# A Nanobody on a Helical Face: Reading an Interface One Change at a Time

The target is a DUF3791 domain-containing protein from Lentisphaerota.

Target sequence: MTQEEKKLAFISFCVEEYKTRIGAEGGKVMDFFRRNGVLDYLLENYEVLHSFGANEIIKDIECFLRNRNKSL

Starting nanobody, numbered sequentially along its chain: QVKLQESGGGLVQPGGSLRLSCASSVPLSDFNIMGWYRQAPGKQRELVAGILQMGSTSYADSVKGRFTISRDDAKNTVFLQMNSLTTEDTAVYYCNAIALWGDSYYSYWGQGTQVTVSS

In silico complex, binder last:
């Protein structure tokens, strides 16, 4: 897989795990992530972030959003 | 102004240990990600270890089991304990921190500290 394809797969993974955690629709989660800087955060820090498991990355995303007073 | 200052580098024999420190001018809780990178001459900078705001850690395969990243929030300092060093670990080590303030993304780097592993 190309590096771009790996990054896109990572984003999809994060959206699906977050969707499952909160019981939301995937399109709604994707738009929320885009508008609130989560996509940029995940992409810019792919090298560090992609090595973490589902629980760790979702906790990190929740922490990111909490620090910015954002919720879905 | 955020500043990161590395220290603790030096010359060490193979099999030796060093502890690097990265002092931050702001609380570590301001950062979402902190990490250590290294760059050997003629090579690209590579991730060595990362630590998330909530404490989870990750390591490059080449250092797993030998290096430990940790943080001390009271001292505003991130550490890299490096054990069982080999000549392949010779590089400049850089501290990096990622913060999001308001809607802005910020990446901060220290100036680096040299680690030389030589018999």
């Amino acid at each position: 897989m190309t590096q771009e394809e790996k990054k896109l797969a990572f984003i999809s993974f994060c959206v699906e795990e977050y969707k499952t955690r909160i019981g939301a629709e995937g399109g709604k989660v994707m738009d929320f992530f885009r508008r609130n800087g989560v996509l940029d955060y995940l992409l810019e820090n792919y090298e560090v972030l992609h090595s973490f498991g589902a629980n760790e990355i979702i906790k990190d995303i929740e922490c990111f959003l909490r620090n910015r007073n954002k919720s879905l | 102004q955020v500043k990161l200052q590395e220290s603790g580098g030096g010359l060490v024999q193979p099999g030796g240990s060093l502890r690097l420190s990265c002092a931050s001018s702001v609380p570590l809780s301001d950062f979402n990600i902190m990490g250590w990178y290294r760059q050997a001459p003629g090579k690209q900078r590579e991730l060595v270890a990362g630590i998330l705001q909530m404490g989870s850690t990750s390591y490059a395969d080449s250092v797993k089991g030998r290096f430990t990243i940790s943080r001390d929030d009271a001292k505003n300092t991130v550490f890299l304990q490096m054990n069982s060093l080999t000549t392949e670990d010779t590089a400049v080590y850089y501290c990096n921190a990622i913060a999001l303030w308001g809607d802005s993304y910020y990446s901060y780097w220290g100036q680096g500290t040299q680690v030389t592993v030589s018999s």

Every effect described here is computed from modelled structures and has not been tested by experiment.

## The edge of CDR2 and the start of CDR3

The first round makes two changes to the starting nanobody, Thr57 to Ile in CDR2 and Leu100 to Val in CDR3. Thr57 only grazes the target's Phe52, while Leu100 rests against Tyr41 and Phe64. The double variant is predicted to bind more tightly and becomes the parent. Val100 keeps Phe64, gives up Tyr41 and reaches Asn67, and the binder's Asn32 gains a hydrogen bond to Asn67. A more compact apolar side chain may suit the spot beside Phe64, but the two changes cannot be separated.

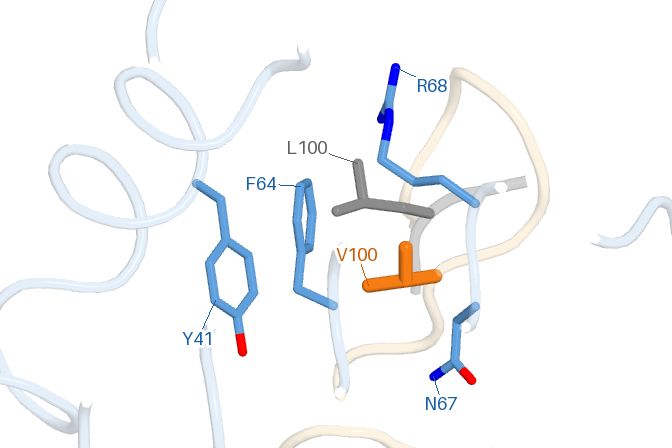
Leu100 to Val, with the old side chain in gray, the new one in orange and target residues Tyr41, Phe64, Asn67 and Arg68 in blue. The close-ups each come from a single predicted structure, whose polar contacts are dashed; the description keeps to bonds found in a majority of the models.

The next round pairs Gly50 to Met in CDR2 with Asp103 to Trp in CDR3. Gly50 has slight contact with the target's Phe52. Asp103 forms a salt bridge with Arg68, and its backbone hydrogen-bonds to the same residue. The modelled interaction gets weaker, so the parent stays. Met50 now lies on Val48, and Trp103 covers Asn36, Gly37 and Arg68. Tyr105 loses its contacts with Glu44, and Asn32 its hydrogen bond to Asn67. One likely cost is that Trp has no charge to pair with Arg68.

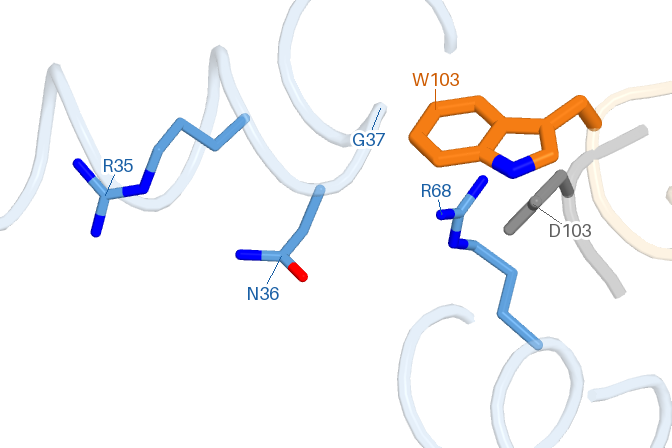
Asp103 to Trp, drawn with target residues Arg35, Asn36, Gly37 and Arg68.

Two CDR3 neighbors change next, Ser104 to Asn and Tyr105 to Trp. Ser104 makes only light contact with Arg68, whereas Tyr105 sits against Glu44 and hydrogen-bonds to it. Predicted affinity is essentially unchanged, and the parent is kept. Trp105 spreads over Asp40, Tyr41, Glu44 and Phe64, but Gln53's hydrogen bond to Asn67 and Asp103's salt bridge with Arg68 disappear. The broader aromatic contact may offset the lost polar ones.

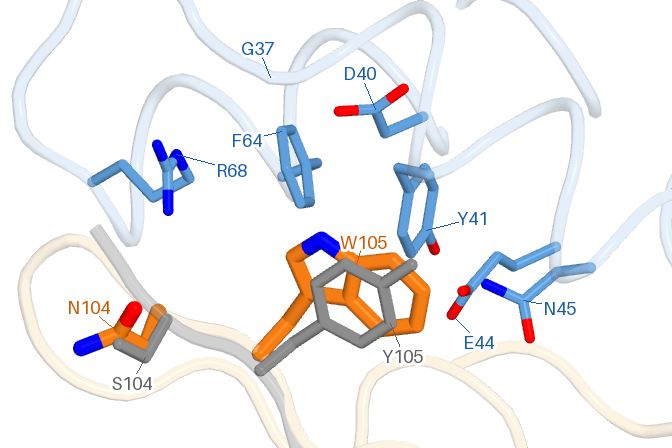
Ser104 to Asn and Tyr105 to Trp, drawn near target residues Asp40, Tyr41, Glu44, Phe64 and Arg68.

## Ser58, Asn32 and their surroundings

This round changes Ser58 to Phe in CDR2 and Trp101 to Leu in CDR3. Ser58 hydrogen-bonds to the target's Ser51 and touches Phe52; Trp101 brushes Lys70. By the model, the variant is far less likely to bind, and the parent stands. Phe58 still meets Ser51 and Phe52 but without the hydrogen bond, which its apolar side chain cannot make. Leu101 has no lasting contact. New contacts from Asn32 to Tyr41 and Phe64 do not make up the difference.

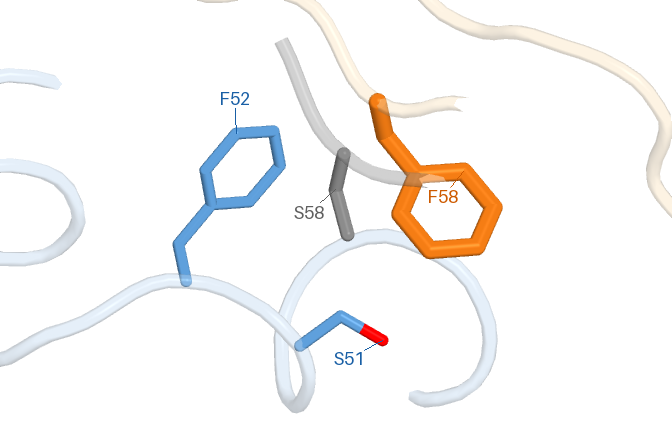
Ser58 to Phe, drawn with target residues Ser51 and Phe52.

Ser58 changes again, this time to Glu, together with Val100 to Ile. In the parent, Ser58 has the contacts just described, and Val100 lies on Phe64 and Asn67. The modelled interface deteriorates, though less severely than in the previous round, and the parent remains. Glu58 touches Ser51 and Phe52 without a hydrogen bond, while Ile100 meets Phe64 and Arg68. Glu probably places a negative charge here with no positive partner, although Ile100 may contribute.

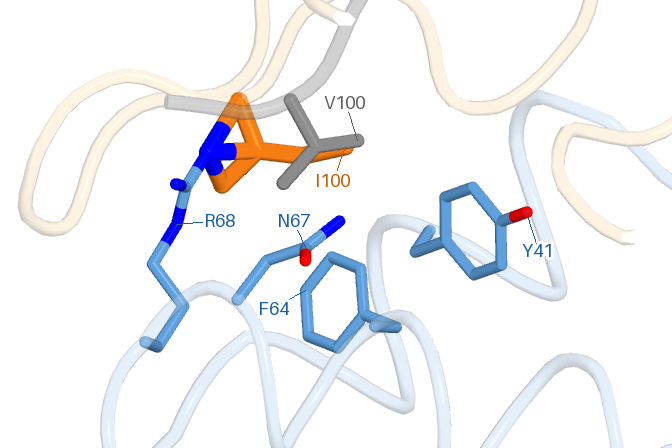
Val100 to Ile, drawn with target residues Tyr41, Phe64, Asn67 and Arg68.

Asn32 to Lys in CDR1 now joins Gly50 to Ala. Asn32 hydrogen-bonds to Asn67, and Gly50 lightly meets Phe52. The model sees no meaningful difference in binding, so the parent carries on. Lys32 forms a salt bridge with Asp60, hydrogen-bonds to that residue's backbone and lies along Tyr41, Cys63 and Phe64. Ala50 adds only a faint touch on Val48. The new charge pair may be balanced by the loss of two hydrogen bonds, Asn32 to Asn67 and Tyr105 to Glu44.

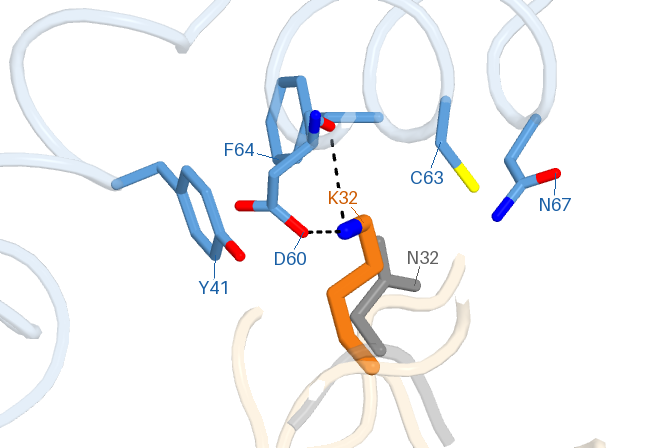
Asn32 to Lys, drawn with target residues Tyr41, Asp60, Cys63, Phe64 and Asn67.

## CDR2 around the target's Phe52

Two apolar residues are swapped for other apolar ones, Leu52 to Phe and Ile57 to Leu. The binder's Leu52 sits on the target's Phe52 and Asp60; Ile57 only skims Phe52. Predicted affinity decreases sharply, and the parent is retained. The model does not settle on a reliable placement for this variant, so there are no contacts from which to explain the drop.

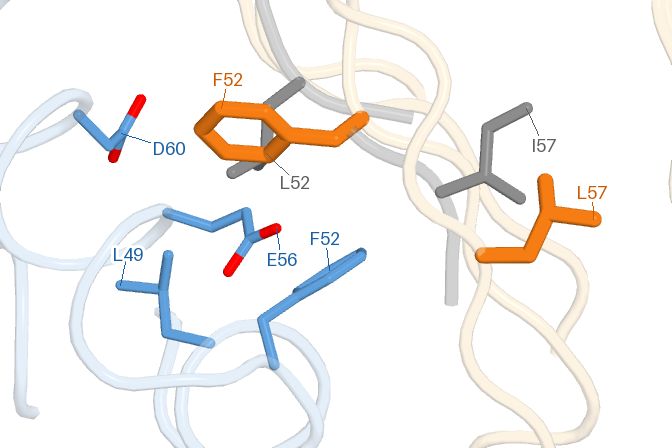
Leu52 to Phe and Ile57 to Leu, drawn with target residues Leu49, Phe52, Glu56 and Asp60.

The following round combines Gly50 to Asp with Ile57 to Val. Both parent residues have only marginal contact with the target's Phe52. The variant is predicted to bind much more weakly, leaving the parent in place. Again the modelled placement is unreliable. A plausible reason is that Asp50 brings a negative charge toward apolar Val48 and Phe52, though Val57 came with it.

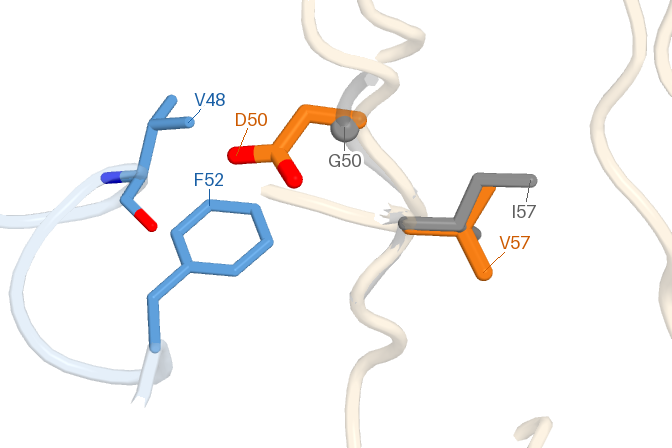
Gly50 to Asp and Ile57 to Val, with the variant laid onto the earlier design's pose, near target residues Val48 and Phe52.

Two large aromatics come next, Ser56 to Trp and Ile57 to Phe. Ser56 rests on Phe52 and Glu56 of the target, and Ile57 has its usual slight contact with Phe52. The modelled interaction neither strengthens nor weakens appreciably, and the parent continues. Trp56 keeps both neighbors and adds Lys59, while Phe57 touches no more than Ile57 did. The contacts do not show why the added surface brings no gain.

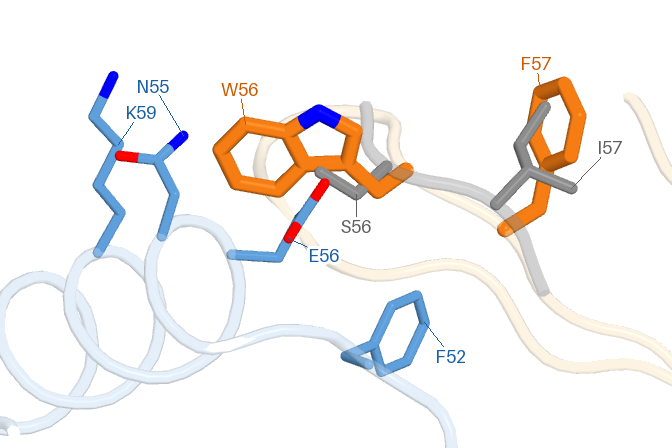
Ser56 to Trp and Ile57 to Phe, drawn with target residues Phe52, Asn55, Glu56 and Lys59.

Leu52 to Gln is now tried with Tyr105 to Asp. Leu52 covers Phe52 and Asp60, and Tyr105 both touches and hydrogen-bonds to Glu44. The modelled interface deteriorates badly, and the parent is unchanged. Gln52 hydrogen-bonds to the backbone of Glu56, and Ser58 gains a bond to the backbone of Ser51. Yet Ile33 loses Tyr41 and Asn45, and Gln53 loses its bond to Asn67. Asp105 lies near Glu44, where like charges should repel; how much each change costs is unclear.

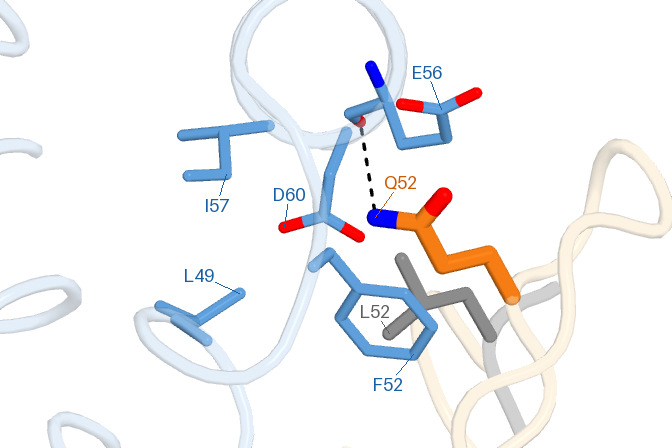
Leu52 to Gln, drawn with target residues Leu49, Phe52, Glu56, Ile57 and Asp60.

Another pair changes Leu52 to Tyr and Ile57 to Val. The starting contacts are the same: Leu52 on Phe52 and Asp60, Ile57 barely meeting Phe52. By the model, binding becomes far less likely, and the parent holds. Tyr52 touches Phe52, Glu56 and Asp60, and Ser56 and Ser58 gain hydrogen bonds to Glu56 and the backbone of Ser51. Meanwhile Ile33 loses Tyr41 and Asn45, and Asn32 loses Asn67. The larger Tyr may gain contacts locally at the expense of those elsewhere.

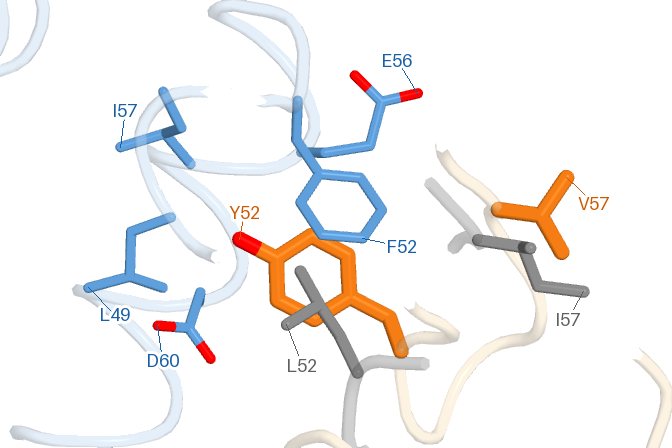
Leu52 to Tyr and Ile57 to Val, drawn with target residues Leu49, Phe52, Glu56, Ile57 and Asp60.

Leu52 to Glu is then combined with Ser56 to Tyr. Leu52 lies on Phe52 and Asp60, and Ser56 on Phe52 and Glu56. Predicted affinity falls steeply, so the parent persists. No dependable placement emerges. Glu52 would put a negative charge where Leu52 sat beside Asp60, a likely source of repulsion, but Tyr56 could also contribute.

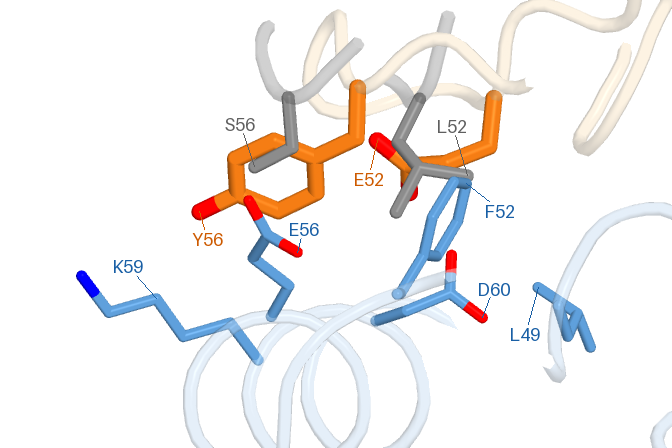
Leu52 to Glu and Ser56 to Tyr, drawn with target residues Leu49, Phe52, Glu56, Lys59 and Asp60.

## CDR3 beside Tyr41 and Glu44, and CDR2 beside Cys63

Val100 to Ile returns, now with Tyr105 to Val. Val100 meets Phe64 and Asn67; Tyr105 contacts and hydrogen-bonds to Glu44. The model rates the variant about level with the parent, which stays. Ile100 reaches Tyr41, Phe64 and Arg68, while Val105 touches only Tyr41. Ile100's wider apolar contact may compensate for the lost bond to Glu44.

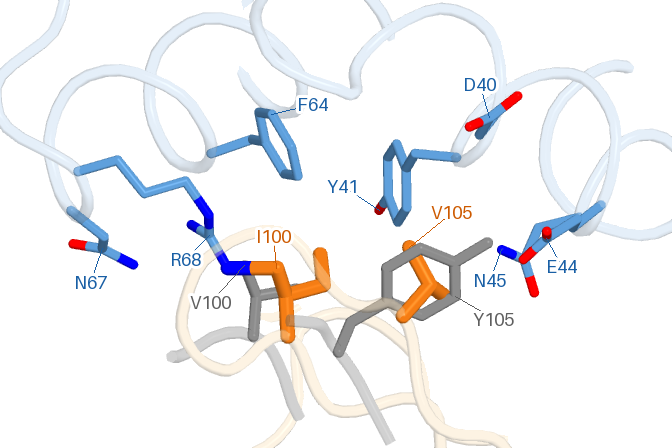
Val100 to Ile and Tyr105 to Val, drawn near target residues Tyr41, Glu44, Phe64, Asn67 and Arg68.

Gln53 to Tyr in CDR2 accompanies Trp101 to Phe in CDR3. Gln53 sits on Cys63 and hydrogen-bonds to Asn67, and Trp101 lightly touches Lys70. The variant is predicted to bind more weakly, and the parent is kept. Tyr53 retains Cys63 but not the hydrogen bond; Phe101 shifts its faint contact to Ser71. Tyr's greater bulk may fit poorly here, though Phe101 might share the blame.

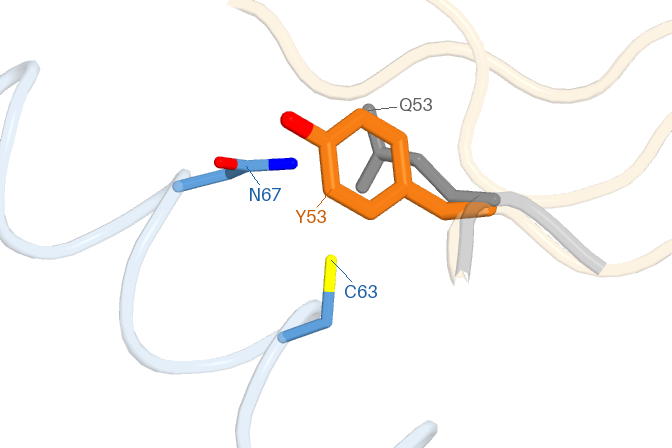
Gln53 to Tyr, drawn with target residues Cys63 and Asn67.

Gln53 also changes to Ser, alongside Tyr105 to Lys. The parent contacts are Gln53 with Cys63 and Asn67, and Tyr105 with Glu44. Predicted binding holds steady, and so does the parent. Ser53 scarcely meets Cys63, and Lys105 rests on Tyr41 and Phe64. Lys is at least compatible in charge with nearby Glu44, although no salt bridge is modelled.

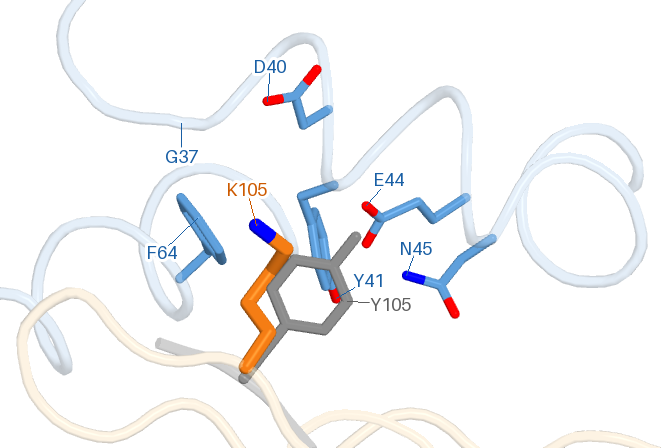
Tyr105 to Lys, drawn near target residues Asp40, Tyr41, Glu44, Asn45 and Phe64.

## The outer turn of CDR2 and the tip of CDR3

Here Met54 becomes Ile and Gly102 becomes Val. Met54 has no lasting contact in the parent, while the backbone of Gly102 hydrogen-bonds to Arg68. The modelled interface improves, and this variant becomes the new parent. Ile54 settles on Glu56 and Lys59. Val102 covers Arg68 and forms a backbone-to-backbone hydrogen bond with Asn67. Tyr105 gains Phe64 and a hydrogen bond to the backbone of Tyr41, although Gln53's bond to Asn67 and Asp103's salt bridge with Arg68 are lost. The added apolar contact probably helps, but the share due to each change is unknown.

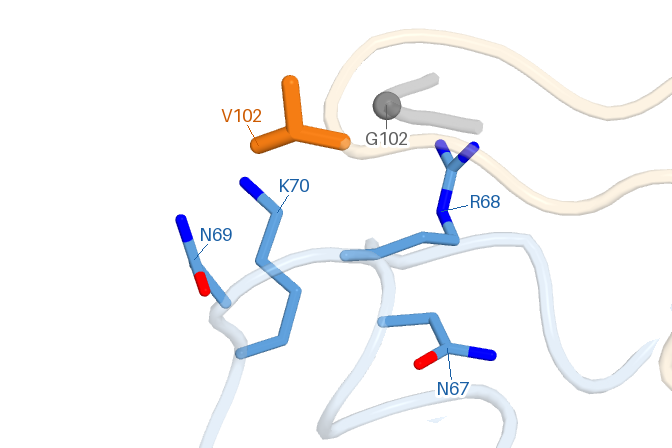
Gly102 to Val, drawn with target residues Asn67, Arg68, Asn69 and Lys70.

On this parent, Ser56 changes to Val and Ile98 to Asn. Ser56 lies on Phe52 and Glu56, and Ile98 on Tyr41 and Asn45. Binding is predicted to be about the same, and the parent stays. Val56 keeps both contacts. Asn98 hydrogen-bonds to Asn45 but leaves Tyr41, and Tyr105 loses its hydrogen bonds to Glu44 and the backbone of Tyr41. Gln53 regains its bond to Asn67, so polar gains and losses may roughly cancel.

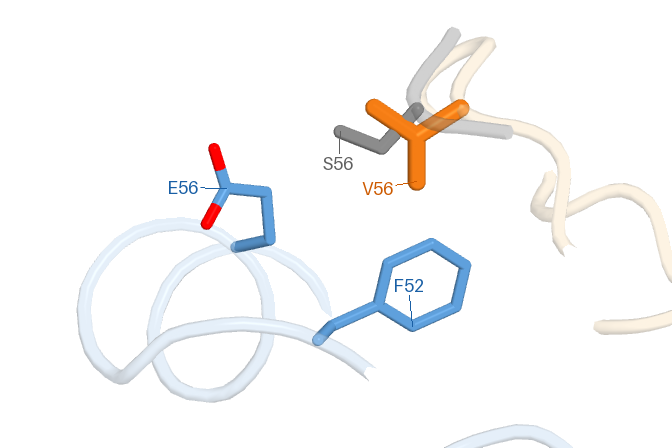
Ser56 to Val, drawn with target residues Phe52 and Glu56.

Gly50 to Ser is paired with Ser104 to Gly. Gly50 skims Val48 and Phe52, and the backbone of Ser104 hydrogen-bonds to Arg68. The model predicts tighter binding, and the variant becomes the parent. Ser50 and Gly104 themselves make only slight contact. Elsewhere, Asn32 hydrogen-bonds to the backbone of Asp60, and the backbones of Trp101 and Val102 bond to Arg68, while Leu52 loses Asp60. These new hydrogen bonds may account for the gain, but not for how the two changes share it.

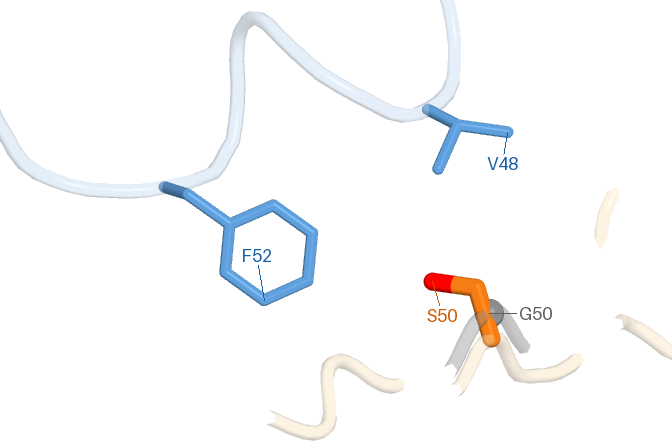
Gly50 to Ser, drawn with target residues Val48 and Phe52.

## The final design

The best design carries Ser50, Ile54, Ile57, Val100, Val102 and Gly104. It is predicted to bind far more tightly than the starting nanobody.

Final nanobody sequence: QVKLQESGGGLVQPGGSLRLSCASSVPLSDFNIMGWYRQAPGKQRELVASILQIGSISYADSVKGRFTISRDDAKNTVFLQMNSLTTEDTAVYYCNAIAVWVDGYYSYWGQGTQVTVSS

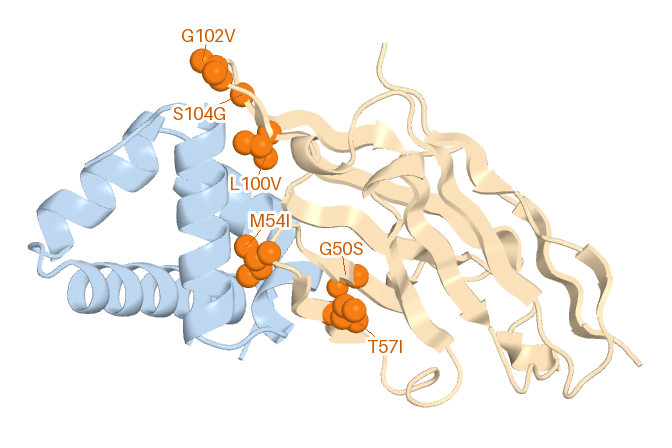
The whole final complex, with the target in pale blue, the binder in pale orange and the side chains that differ from the start as orange spheres.

## What this target wants from a binder

The predictions favor an apolar core with polar contacts around it. Leu52 is the clearest position to preserve: Phe, Gln, Tyr and Glu all accompany large predicted losses, though never as single changes. Ile33, which was not varied, lies on Tyr41, Asn45, Val48 and Leu49. Val100 suits the area near Phe64; Ile there is neutral or worse, depending on its companion.

Position 58 favors a small polar residue that can hydrogen-bond to Ser51, since Phe and Glu both come with weaker predictions. Position 50 favors something small: Ala is neutral and Ser appears in an improved pair, while Met and Asp appear in weakened ones. Ile54 and Val102 are worth keeping together, because their benefit was never divided. Trp101 is also best left alone, if tentatively, as Leu and Phe both accompany losses.

Other positions are more forgiving. Asn32 can become Lys, Gln53 can become Ser, and Ser56 can become Trp or Val without a clear predicted cost in the pairs tried. Position 105 accepts Tyr, Trp, Val or Lys, but Asp beside Glu44 is best avoided. More broadly, the predictions advise against negative charge near Glu44, Asp60 or the apolar patch of Val48 and Phe52, and against assuming that a larger side chain with more contacts will bind better.